Researcher: The target is small ribosomal subunit protein bS6 from Verrucomicrobiota: MKHYESTFILDIQGKEDGVDAAIADIKSTIEALGGKVSGTQRMDRRKFERQAGKLDHGYYLGVSFQLAPTKLGELKAKFQFDERVYRQYHLAKESKPAPTAA

The starting minibinder is: SSEDFFGLSLEELEAIFESALRRMSDDEIKDLREFDFNSPQEVLIEFMQLLEKYGEDELYYAVEKVFSDGVITEEQLKELAERMKKLLEKVRQ

Where does it sit?

Modeller: Its third and fourth helices and the following loop cover target strands carrying T7, Y60, Y89 and L91, and reach the target loop containing R46, F48 and R50. Every structure here, and every gain, loss or tie, is computed rather than measured. Each step mutates the parent, the best binder so far.

Researcher: If the starting design acquires E28D+D31I+E46D, which way does binding move?

Modeller: Upward, by prediction, so this becomes the parent. Binder D46, in helix 3, forms a salt bridge with target R46 that the longer glutamate lacked. Positions 28 and 31, in helix 2, make no steady contact before or after. The bridge may help, but the mutations aren't separated.

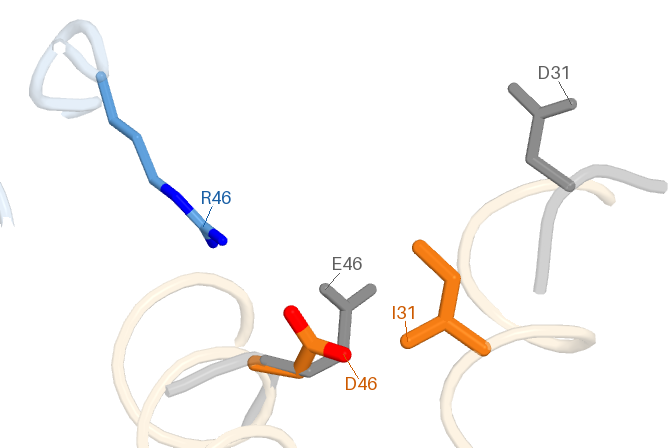
E46D and D31I with target R46, showing old side chains in gray, new ones in orange and target residues in blue. Throughout, dashed lines are the polar contacts of just the one model drawn; a bond that most other predictions lack is treated as absent in the text.

Researcher: What is the expected outcome of L44Y+Q49N+L77Y?

Modeller: Probably much weaker binding, with no reliable placement of the binder. In the parent, L44 rests on target Y89, while Q49 and L77 only graze the target. A bulky tyrosine might not fit at 44, but that is a guess.

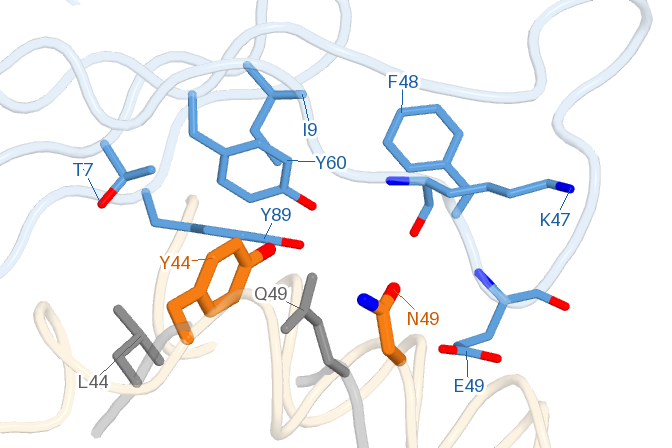
Q49N and L44Y laid onto the parent's pose, near target F48, Y60 and Y89.

Researcher: Is the Q41W+K53R+E64Y variant worse than the parent?

Modeller: Yes, it is predicted to be far worse, again without a trustworthy pose. The parent's Q41 hydrogen-bonds to target S6 and T7, K53 lies against target E49, and E64 pairs with target R87. Large aromatics could crowd the strands, and tyrosine cannot keep that salt bridge.

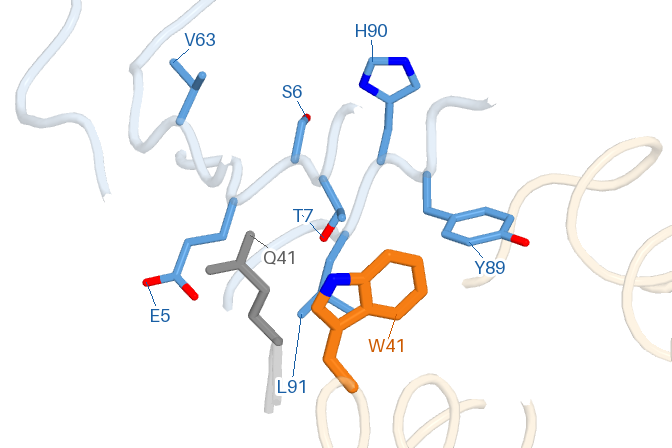
Q41W laid onto the parent's pose, near target S6, T7, Y89 and L91.

Researcher: Suppose the parent takes I45L+K53I. Where does binding go?

Modeller: Up, most likely, and both helix 3 mutations are carried forward. L45 keeps isoleucine's contacts with target T7, M43 and Y60 and adds R45 and Y89. I53 leaves target E49 for F48 and R50 through A52. The pose shifts, bringing binder D28 against that loop. Broader nonpolar packing plausibly helps, though neither mutation is isolated.

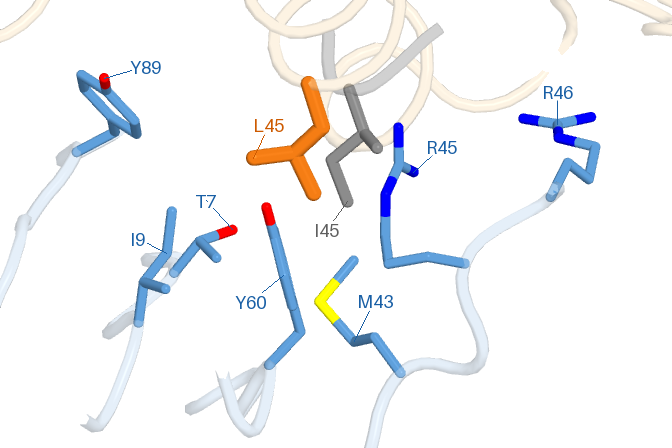
I45L among target T7, M43, R45, Y60 and Y89.

Researcher: What should we expect from F35V+E42K?

Modeller: Probably a large drop in binding. The binder's loop residue F35 packs against target R46 and F48, whereas the small valine scarcely reaches R46. Position 42 loses its slight contact and turns positive near target arginines. Either could hurt.

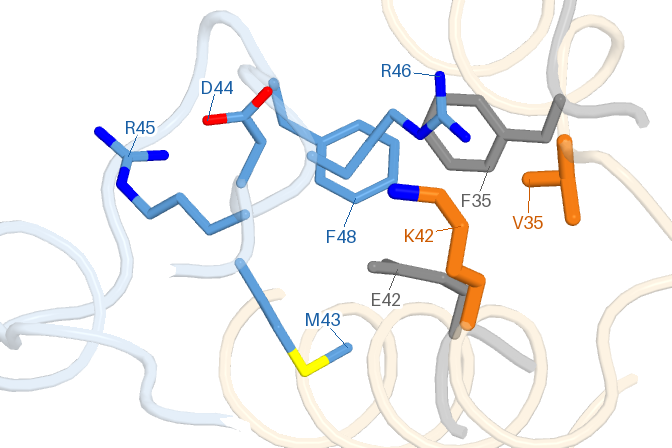
F35V and E42K near target R45, R46 and F48.

Researcher: Does Y54V+F67I bind worse than the parent?

Modeller: Yes, far worse in the prediction. Binder Y54 lies against target R50, which valine hardly touches. I67, in helix 4, still meets target Y89 as phenylalanine did. Losing a ring against the arginine may matter, but two aromatics go at once.

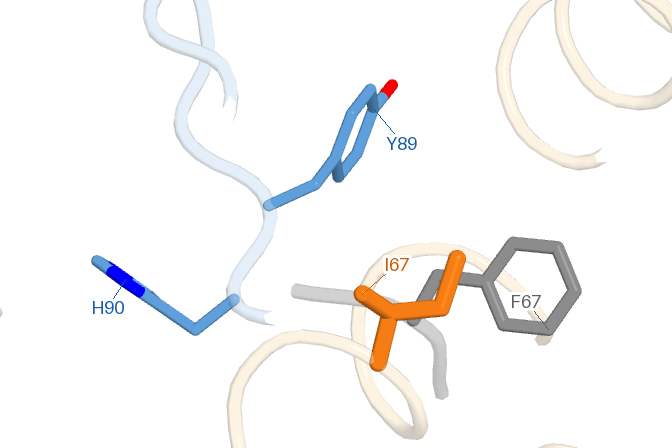
F67I beside target Y89 and H90.

Researcher: If the parent acquires V71Y, which direction does binding take?

Modeller: Probably neither, and the parent stays. In the binder loop after helix 4, valine touches target Y4, L72 and A92, while tyrosine finds no steady partner. A backbone hydrogen bond to target H90 passes from binder I72 to F67, so rearrangements may offset the loss.

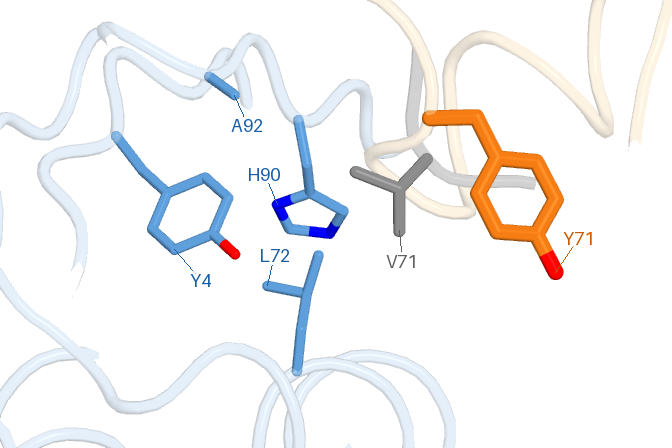
V71Y with target Y4, L72, H90 and A92.

Researcher: What is the expected outcome of E42K alone?

Modeller: Probably diminished binding. Both side chains only brush target M43 and R45, so I suspect charge: lysine replaces an acid near target R45 and R46. The drop is smaller than with F35V included, suggesting that binder F35 contributes too.

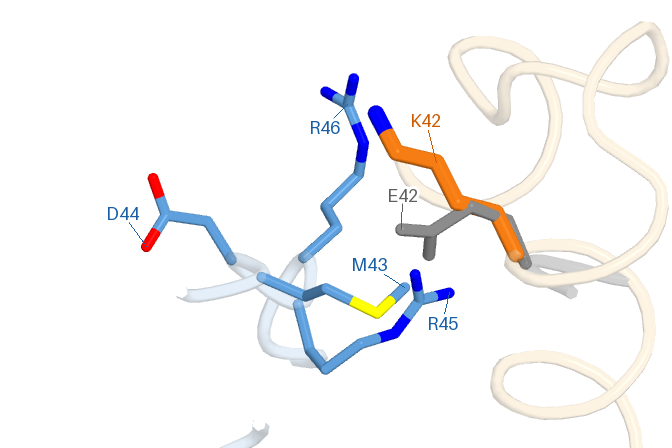
E42K near target M43, D44, R45 and R46.

Researcher: Is D28W+I31V a worse binder than the parent?

Modeller: Yes, much worse by prediction, and no dependable pose emerges. The parent's D28 hydrogen-bonds to the backbone of target E49 and R50, and I31 packs against target F48. Tryptophan cannot accept those bonds, and valine offers less surface.

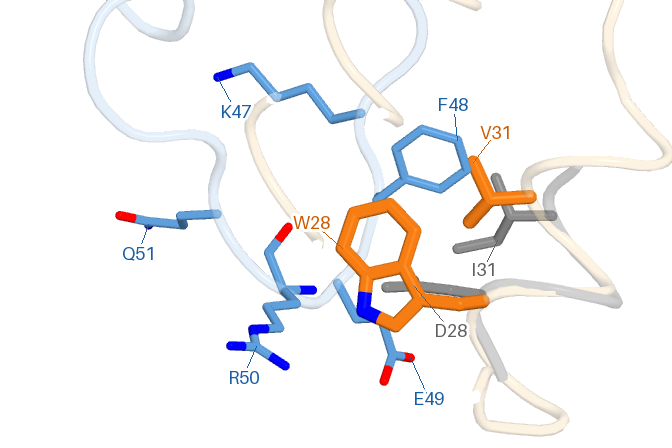
D28W and I31V laid onto the parent's pose, near target F48, E49 and R50.

Researcher: With only I31V, which way would binding move?

Modeller: Sharply downward, most likely. Valine still touches target F48, and the distant binder E74 loses its backbone bond to target A92. Isoleucine's extra carbon may improve the fit against the ring, but the contacts don't explain so large a drop.

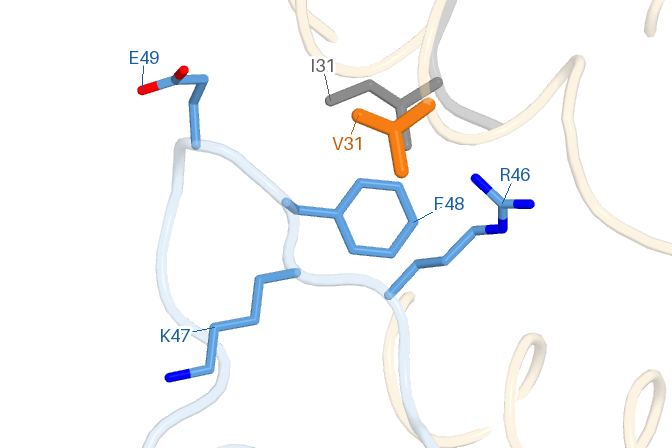
I31V beside target F48 and its loop neighbours.

Researcher: What is predicted for F35L+E42D+Q49E?

Modeller: Greatly diminished binding, probably. Binder D42 and E49 both gain salt bridges to target R45, which Q49 previously hydrogen-bonded. L35 keeps target R46 but loses F48. The new charge pairs don't rescue this combination, and reduced cover of F48 is one possible cause.

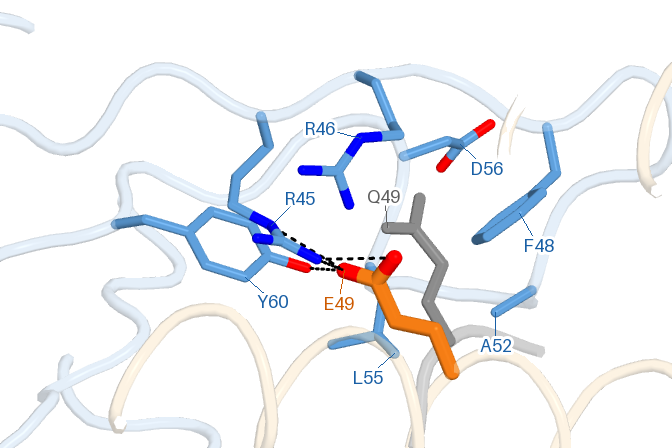
Q49E among target R45, F48, D56 and Y60.

Researcher: Does L32Y bind less well than the parent?

Modeller: Yes, the expected loss is large. Either residue at this helix 2 position packs against target F48, but with tyrosine the pose shifts. Binder D28 loses its bond to the target R50 backbone, and binder L45 leaves target T7. The larger ring seems to be accommodated at its neighbours' expense.

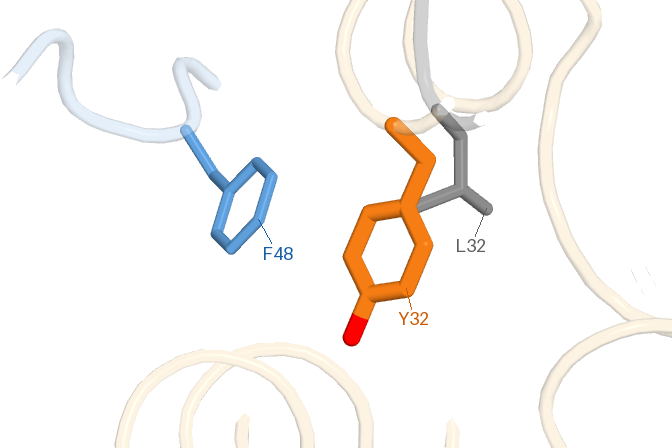
L32Y against target F48.

Researcher: If the parent gains Q41M, where does binding head?

Modeller: Upward, most likely, making this the new parent. Glutamine, in helix 3, hydrogen-bonds to the backbone of target E5 and S6. Methionine gives that up and packs against target S6, T7, Y89 and L91. A flexible nonpolar chain appears to suit this strand surface better than an amide. Binder Q49 also gains a hydrogen bond to target D56.

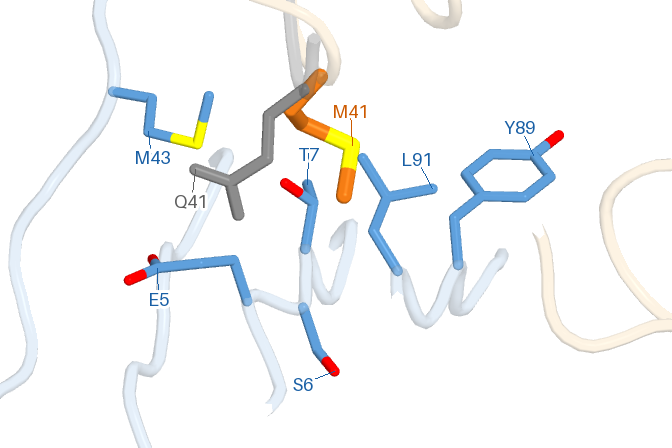
Q41M among target S6, T7, Y89 and L91.

Researcher: What outcome is expected for D27R+F35Q+I72V?

Modeller: Probably weaker binding. Binder R27 turns a like-charge approach to target E49 into a salt bridge, and V72 keeps isoleucine's contacts with target L91 and A92. Q35 hydrogen-bonds to target R46 but lets go of F48, which may outweigh the better charge match.

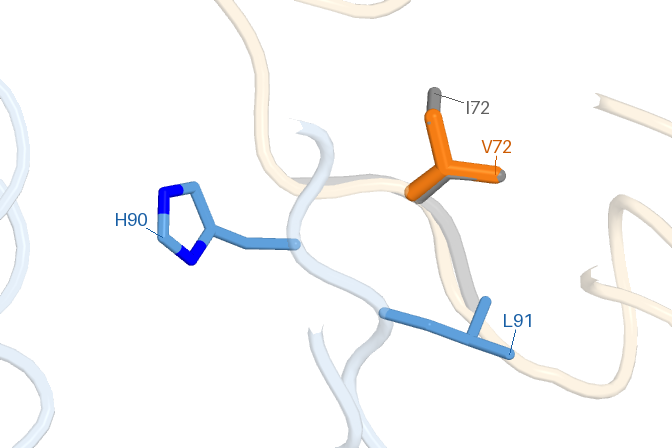
I72V beside target H90 and L91.

Researcher: Is L45M+D46S+E74Q worse than the parent?

Modeller: Yes, predicted binding falls steeply. Serine loses binder D46's salt bridges to target R45 and R46. Q74, in helix 5, loses the bridge to target K93 and the backbone bond to A92. M45 stays on the target strands, though the pose shifts. Removing acids from basic partners is a plausible cause.

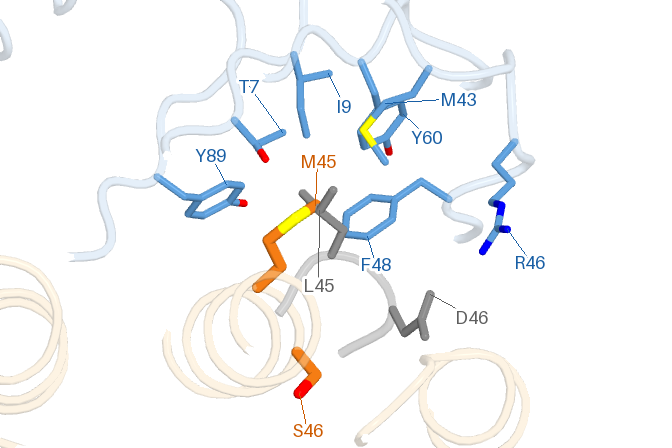
L45M and D46S near target T7, R46, F48, Y60 and Y89.

Researcher: Were the parent to acquire D28N+M41L+L50I, how would binding move?

Modeller: Far downward, most likely. Binder N28 lacks aspartate's bonds to the target loop backbone. L41 touches target M43 in place of methionine's strand patch, and I50 loses leucine's contact with target F48. These conservative-looking swaps all shed contacts, so the blame can't be assigned.

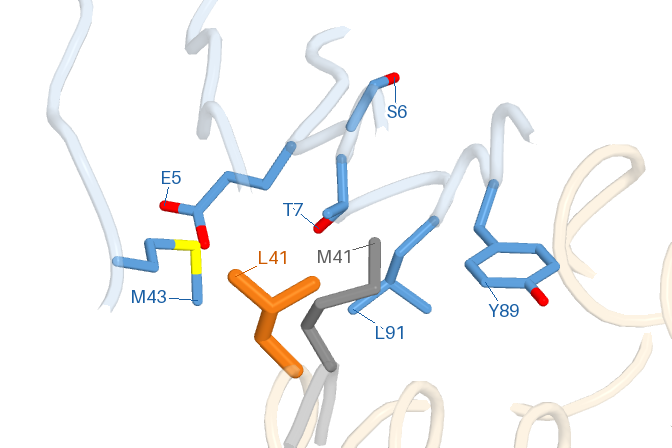
M41L near target T7, M43, Y89 and L91.

Researcher: What is the expected result of L50I+I72V+K90R?

Modeller: Probably unchanged binding, so the parent is retained. Here binder I50 does reach target F48, V72 preserves packing on target L91 and backbone pairing, and position 90 stays off the interface. That suggests L50I and I72V were not the main trouble in their earlier combinations.

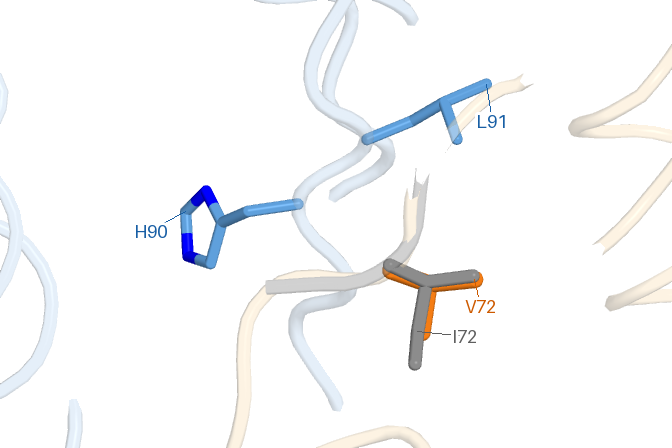
I72V next to target H90 and L91.

Researcher: Is Q49E alone worse than the parent?

Modeller: Yes, it is predicted to be worse. Binder Q49 hydrogen-bonds to target R45, D56 and the R46 backbone. Glutamate makes a salt bridge with R45 but loses the other bonds. An amide both donates and accepts hydrogen bonds, which probably suits this mixed-charge site better.

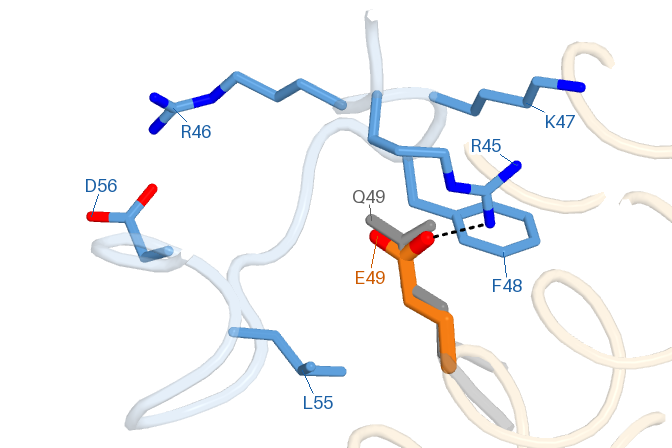
Q49E among target R45, R46, F48 and D56.

Researcher: Which design comes out best overall?

Modeller: The one carrying E28D+D31I+Q41M+I45L+E46D+K53I, with a confidently modelled interface and far better predicted binding than the start: SSEDFFGLSLEELEAIFESALRRMSDDDIKILREFDFNSPMEVLLDFMQLLEIYGEDELYYAVEKVFSDGVITEEQLKELAERMKKLLEKVRQ

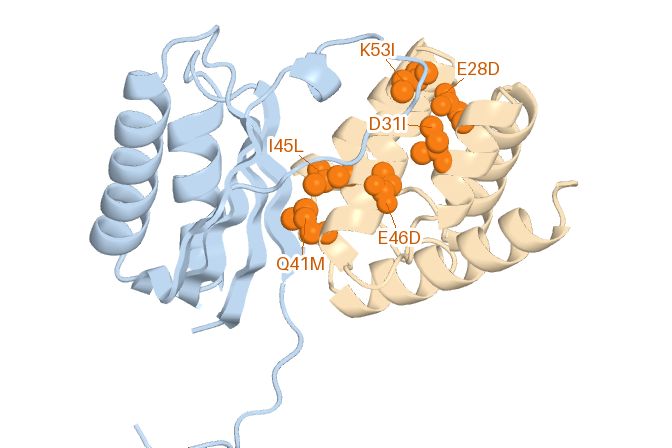
The final complex, target pale blue and binder pale orange, with side chains that differ from the start as orange spheres.

Researcher: So what does this target want from a binder?

Modeller: The predictions favor closely fitted nonpolar packing in two places. Target F48 is surrounded by binder I31, L32, F35, L50 and I53, where valine at 31 or tyrosine at 32 is costly alone. The strand surface around target T7, Y89 and L91 takes binder M41, L44, L45 and F67, with the clearest evidence for methionine at 41.

Around these, they favor binder acids at 42 and 46 facing target R45 and R46, and a neutral glutamine at 49. The best design also keeps D28 on the target loop backbone, Y54 on target R50, E64 on target R87 and E74 on target K93, though none is tested alone. Binder positions 71, 72 and 90 look more tolerant.

The predictions argue against a lysine at 42, against resizing 31 or 32 or giving up the ring at 35, and against adding a salt bridge at the cost of existing packing or hydrogen bonds.